Mutations in a minibinder against a YdhG-like domain protein

The target is a bacterial YdhG-like domain-containing protein.

Target sequence: MSLTTVDQYLETCPQERLPILNQVRQTIKEALPDAEECIKYGIPTYYQQQNLVHFSNAKTHLGFYPTPEGIIHFAKQFSPYKTSKGAVQFPFNQEIPYDLIREVSLWRLTEVKKGL

Starting minibinder: MSAEEARRRLRRLINRLQNEPLSLEERKAAFSEAYDALEALVEGGRFDVIAEHRRRLFDVAEAEPDDDEPLIVEKINVDSIVQKYGRQ

Folding the sequences together gives this model.
């Protein structure tokens, strides 16, 4: 089935994961009240002028995708976590850093509005 | 790599992604190499080349091949640089 909404994406996720994923979703929506919530690359995506952030429910971690620039900019705050060029992993066996997710999401919108 | 080499490499990589039956590892490598070429074009000020290939880059990144989940970050990375520099 082709997923077209974040609601549909969450329906495919394990029931026990939904409290965390709904909190991540709500945290991003509150930080980005005017962003379009959609599905890109099979995962929840928040768009305003550009794709700002994405997240995914992996087996043992929340995937968070703030772009390569976001990984570089927040390198210190991401240092406790595994990162790649454009992704950071937040293990589900630790507290999810909702305040950091909010801060990164806000930063992405600010950067896009500046045209940087 | 030079901006001219990056331009030729980007065109070749897009053609491969669009027209060839690549394995998962070959697709991953191609997206990673395309990102590197795009970075070189940005460094060289060649935003016109990125804009020229914008549609095809979005098309190959948004394609939904079976079991393509391992390429999420690679596709996002290409998409992000094209969205930032490919509209100028």
């Amino acid at each position: 089935m082709s997923l077209t909404t974040v609601d549909q994406y969450l329906e495919t996720c394990p029931q026990e994961r939904l409290p965390i994923l709904n909190q991540v979703r709500q945290t991003i929506k509150e930080a980005l009240p005017d962003a379009e919530e959609c599905i890109k690359y099979g995962i929840p995506t928040y768009y305003q002028q550009q794709n700002l952030v994405h997240f995914s429910n992996a087996k043992t971690h929340l995937g968070f995708y703030p772009t390569p620039e976001g990984i570089i900019h927040f390198a210190k705050q991401f240092s406790p976590y595994k990162t790649s060029k454009g992704a950071v992993q937040f293990p589900f066996n630790q507290e999810i850093p909702y305040d950091l997710i909010r801060e990164v999401s806000l930063w992405r919108l600010t950067e896009v509005k500046k045209g940087l | 790599m030079s901006a001219e080499e990056a331009r030729r490499r980007l065109r070749r990589l897009i053609n491969r992604l669009q027209n060839e039956p690549l394995s998962l590892e070959e697709r991953k490598a191609a997206f990673s190499e395309a990102y590197d070429a795009l970075e070189a074009l940005v460094e060289g000020g060649r935003f016109d080349v990125i804009a020229e290939h914008r549609r095809r880059l979005f098309d190959v990144a948004e394609a939904e091949p079976d079991d393509d989940e391992p390429l999420i970050v690679e596709k996002i990375n290409v998409d992000s640089i094209v969205q930032k520099y490919g509209r100028q």

Every structure and every change in binding described here is predicted, and none is measured.

(1) The first candidate carries A61R. Ala61, in helix 3 of the binder, only grazes the target's Tyr41. The candidate ranks far lower than the starting design, which remains the template for further mutations. With arginine here, the binder cannot be placed on the target with confidence. A long, charged side chain probably does not fit where a methyl group does.

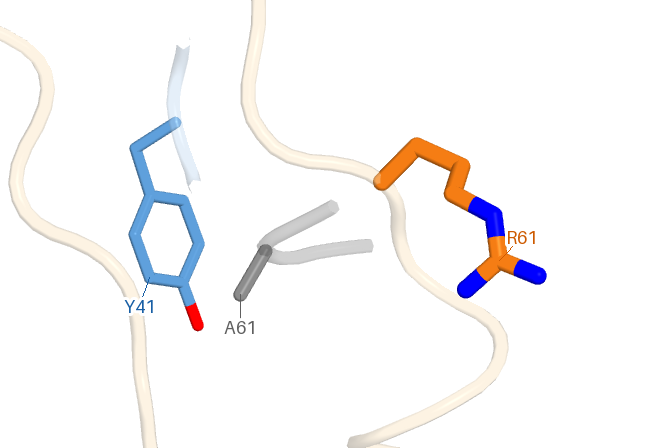
A61R is shown on the template's pose beside target Tyr41, with the old side chain gray, the new one orange and target residues blue. Each close-up shows one of several predicted models, with close polar atoms joined by dashes; the description keeps to bonds found in a majority of the models.

(2) I72T changes a helix 4 isoleucine that rests against the target's Ile43 and Tyr65. This candidate also ranks far lower, and no reliable binding arrangement emerges. Threonine keeps the branched shape but is smaller and bears a hydroxyl, so it probably covers this nonpolar patch poorly.

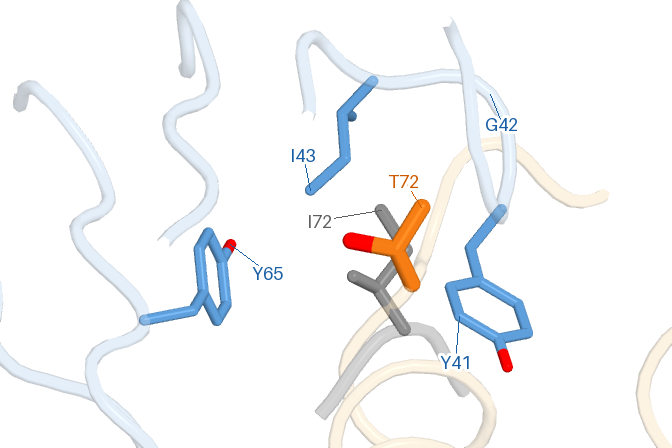
I72T is overlaid on the template's pose, with target Tyr41, Gly42, Ile43 and Tyr65.

(3) Gln83, in binder helix 4, lies against target Gln50 and Asn51 and forms a hydrogen bond with the Asn51 backbone. With Q83Y, the design ranks lower. Tyrosine keeps only the contact with Gln50, suggesting that a rigid ring cannot stand in for the flexible amide. The binder also loses a salt bridge from its Glu62 to target Lys40 and a hydrogen bond from its Asp79 to target Asn51.

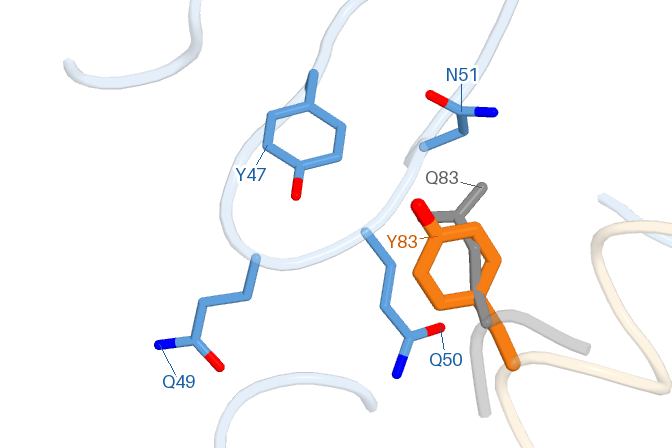
Q83Y appears with target Tyr47, Gln49, Gln50 and Asn51.

(4) D79S replaces a helix 4 aspartate that leans on target Tyr41 and hydrogen-bonds to both that residue and Asn51. The candidate ranks higher and becomes the template. Serine retains just the hydrogen bond to Tyr41, while the binder's Glu69 now meets target His61 and hydrogen-bonds to it and to Tyr65. The salt bridge to target Lys40 lapses, as do contacts from binder Ile72 to target Tyr65 and binder Val73 to target Gly86. A small, neutral hydroxyl may satisfy Tyr41 without the cost of stripping water from a carboxylate.

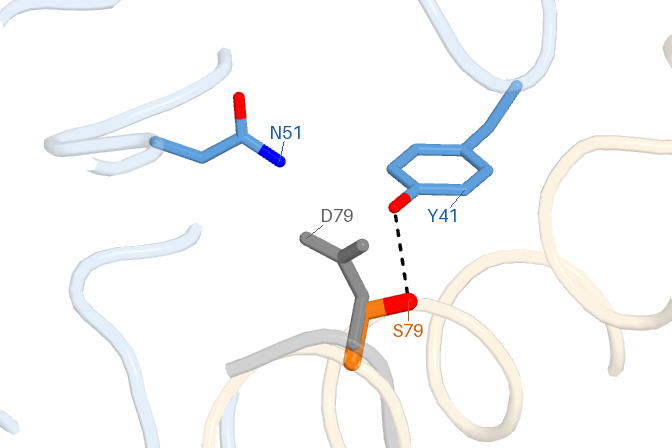
D79S is drawn beside target Tyr41 and Asn51.

(5) Y35A removes a ring in helix 2 that lies across target Pro68 and Lys85. The result ranks far lower than the new template. Alanine makes no lasting contact, and the binder's Glu69 loses part of its hold. A new salt bridge from binder Glu39 to Lys85 does not compensate. The broad face of tyrosine likely suits the proline ring and the hydrocarbon stem of the lysine.

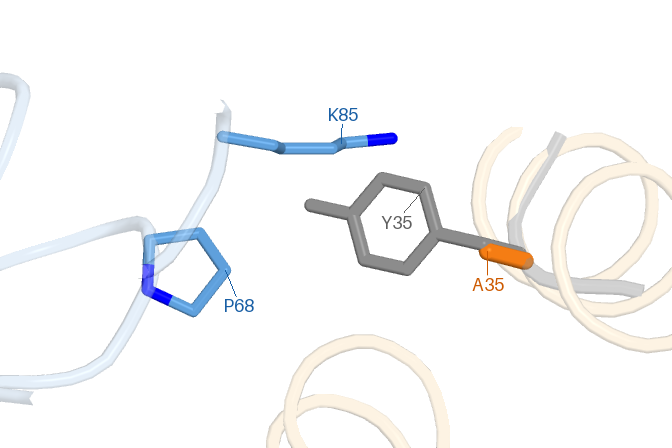
Y35A is shown with target Pro68 and Lys85.

(6) Lys84, late in binder helix 4, rests against the target's Glu69 and forms a salt bridge with it. Its mutation to proline, K84P, ranks far lower. Proline has no steady partner, the binder shifts on the target, and the binder's own Glu69 leaves target His61 and Tyr65. Proline removes the charge and also lacks the backbone NH used in helical hydrogen bonds, so either effect could be responsible.

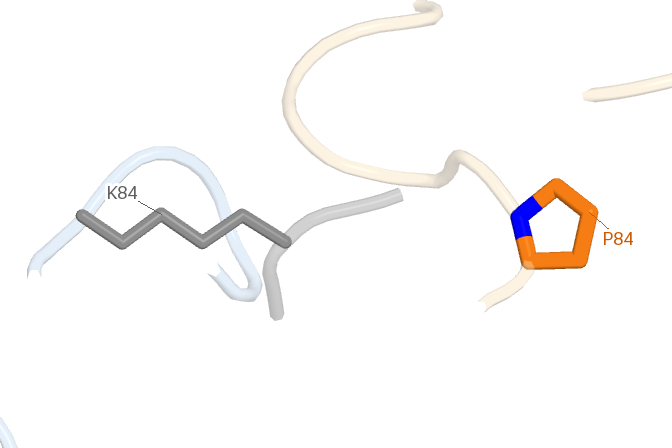
K84P is shown with the template laid onto the candidate's pose and no target residue near enough to draw.

(7) N77M alters a helix 4 asparagine that touches target Pro68 and Lys85 and hydrogen-bonds to the backbone of Gly86. This candidate ranks lower. Methionine still reaches Pro68 and Lys85 but gives up the hydrogen bond, and binder Tyr35 loses contact with Lys85. The longer side chain may crowd a surface that it shares with the tyrosine.

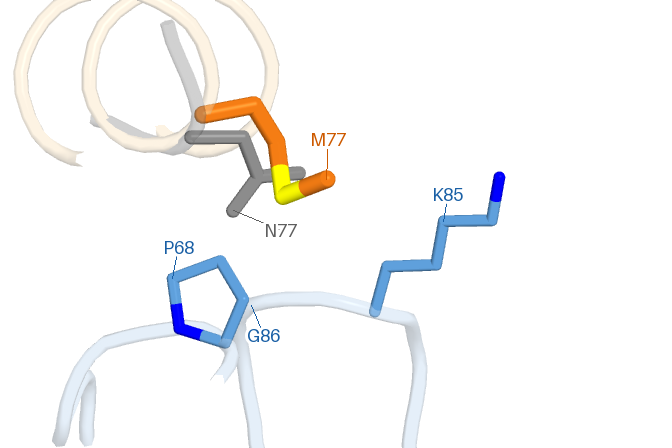
N77M appears alongside target Pro68, Lys85 and Gly86.

(8) Ile76, in the middle of binder helix 4, sits among target Tyr41, His54 and Tyr65. I76L exchanges it for its isomer, and the design ranks far lower. Leucine touches the same residues, so its immediate contacts do not explain the drop. Moving the branch point may alter how the helix seats, which would fit the loss of binder Glu69's bonds to target His61 and Tyr65.

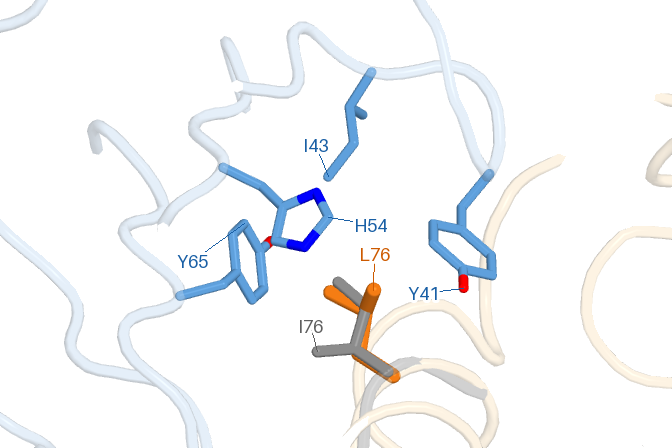
I76L is drawn among target Tyr41, Ile43, His54 and Tyr65.

(9) R46E reverses the charge of a binder loop residue that has no stable contact with the target. The candidate ranks lower. Glutamate makes no such contact either, although binder Glu69 again parts from its partners. The cause is unclear and could lie in long-range electrostatics or in the binder's own fold.

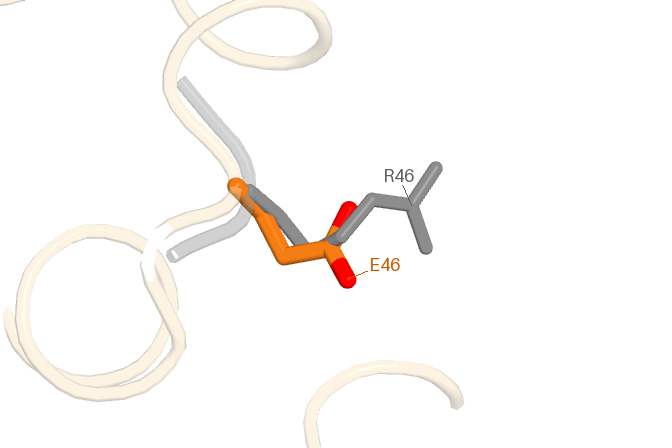
R46E is shown with no target residue within drawing distance.

(10) A61K changes the helix 3 alanine that brushes target Tyr41. It ranks far lower than the template, and the complex cannot be modelled with confidence. Lysine and arginine fare alike here, which points to limited room, although neither separates the effect of length from that of positive charge.

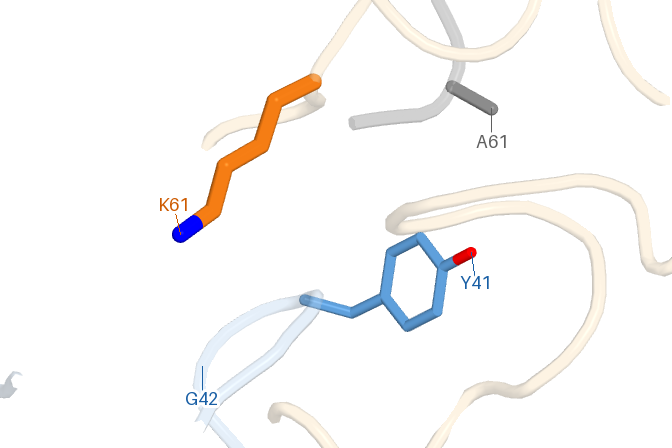
A61K is overlaid on the template's pose near target Tyr41 and Gly42.

(11) Ser32, in binder helix 2, has no steady partner on the target. S32Y puts an aromatic ring there, and the candidate ranks far lower. The tyrosine finds no partner either, while binder Asn77 loses its bond to target Gly86 and binder Glu69 no longer nestles against target His61. The added bulk may disturb the interface indirectly.

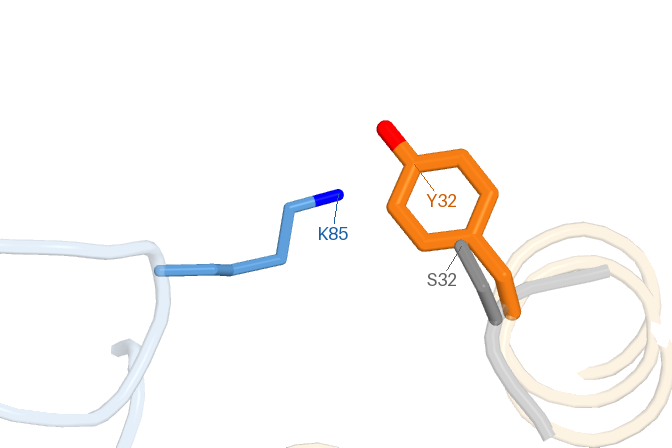
S32Y appears with target Lys85.

(12) P65K replaces a proline in the loop before helix 4, where it lightly touches target Tyr41 and Gly42. The design ranks lower. Lysine does not engage the target, and binder Glu69 loses its links to target His61 and Tyr65. Proline's restricted backbone may help to position the start of the helix.

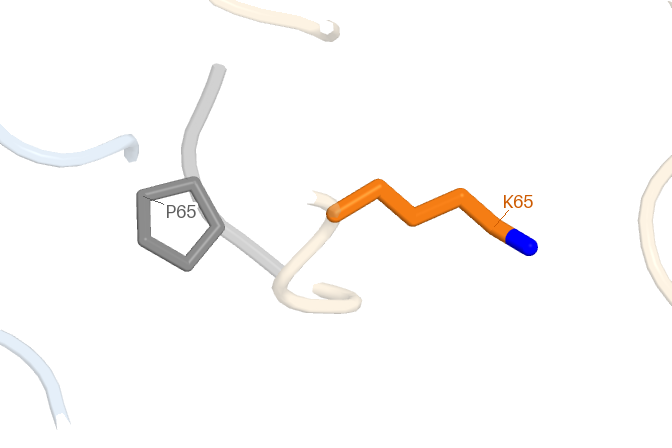
P65K is shown with the template laid onto the candidate's pose and no target residue in drawing range.

(13) P65L puts a nonpolar side chain in place of the same proline, at the fringe of target Tyr41 and Gly42. This too ranks lower. Leucine makes no lasting contact, and the same Glu69 interactions disappear. Since charged and nonpolar replacements behave alike, the loss of proline itself is the likelier cause.

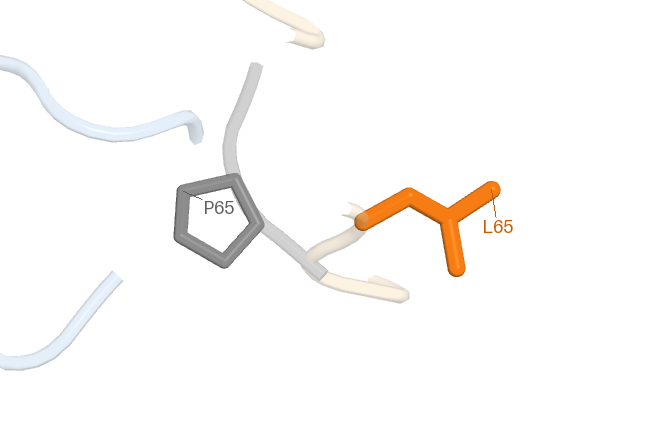
P65L is shown with the template superposed on the candidate's pose and no target residue close enough to include.

(14) Y35L substitutes leucine for the helix 2 tyrosine that spans target Pro68 and Lys85. The candidate ranks far lower. Leucine reaches Lys85 but not Pro68, and binder Glu69 disengages. Salt bridges gained from binder Glu39 to target Lys85 and binder Glu62 to target Lys40 do not offset this. Together with Y35A, the result suggests that the position needs the reach and flat face of a ring.

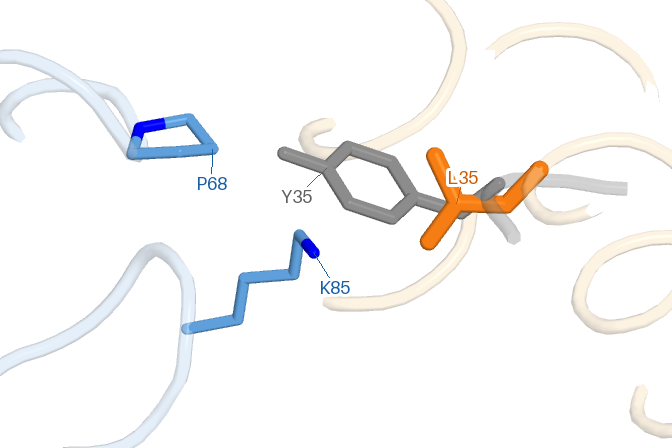
Y35L is drawn next to target Pro68 and Lys85.

(15) V73A trims a helix 4 valine that rests on target Tyr65 and Ala87. The candidate ranks higher and takes over as the template. Alanine only skims those residues, and binder Asn77 loses its hydrogen bond to the target's Gly86 backbone. The contacts do not account for the gain, though a smaller side chain may ease crowding, and alanine favors a helix more than valine does.

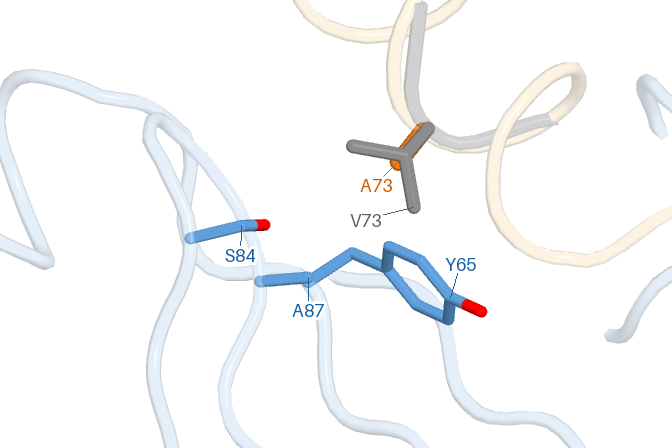
V73A appears with target Tyr65, Ser84 and Ala87.

(16) N77Q lengthens the helix 4 asparagine, which now touches only target Pro68 and Lys85. The design ranks lower. Glutamine keeps those contacts, reaches Gly86 and restores the backbone hydrogen bond, while binder Ala63 replaces Glu62 against target Tyr41. Both glutamine and methionine rank below asparagine, so a short side chain probably matters more here than that bond.

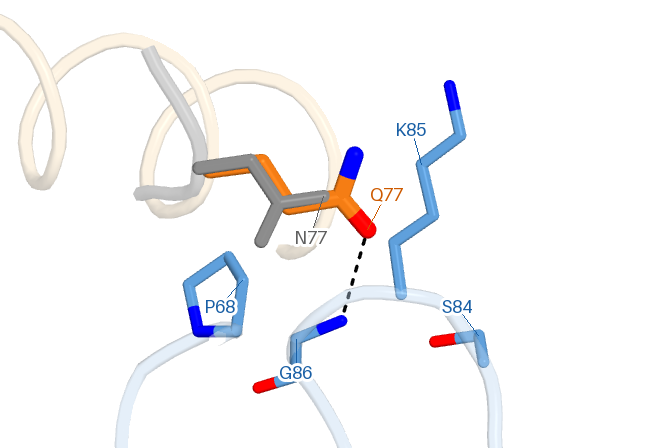
N77Q is shown among target Pro68, Ser84, Lys85 and Gly86.

The best design is candidate 15, which carries D79S and V73A. It ranks far higher than the starting design, and its interface is predicted with confidence.

Final sequence: MSAEEARRRLRRLINRLQNEPLSLEERKAAFSEAYDALEALVEGGRFDVIAEHRRRLFDVAEAEPDDDEPLIAEKINVSSIVQKYGRQ

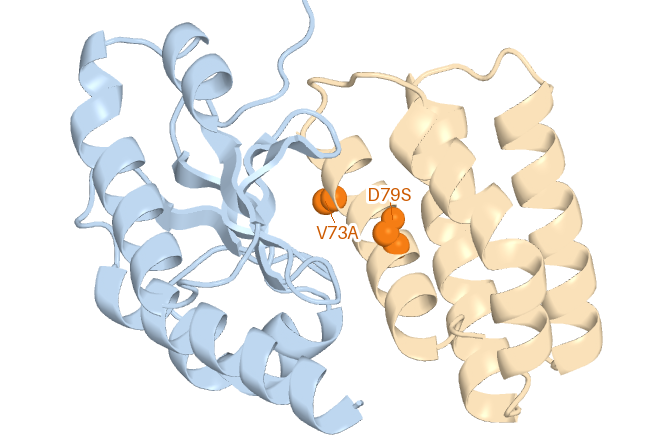
The whole final complex has the target in pale blue, the binder in pale orange and the side chains changed by D79S and V73A as orange spheres.

The predictions favor a binder that lays helix 4 across the target, with Ile72 against target Ile43 and Ile76 among target Tyr41, His54 and Tyr65. Even leucine is a poor substitute at 76. Beside these, smaller residues are preferred: alanine at 73, serine at 79 for a hydrogen bond to target Tyr41, and asparagine over longer side chains at 77. From helix 2, the ring of Tyr35 covers target Pro68 and Lys85.

Polar groups flank this core. Binder Gln83 bonds to the target's Asn51 backbone, and binder Lys84 pairs with target Glu69. The binder's Asp36 pairs with target Lys85, and its Glu69 bonds to target His61 and Tyr65, although neither binder residue is tested by mutation.

The predictions disfavor long, positive side chains at binder position 61, tyrosine at 32 or 83, proline at 84, charge reversal at 46 and replacement of Pro65. Across these candidates, side-chain size and shape appear to count for more in predicted binding than an added salt bridge or hydrogen bond.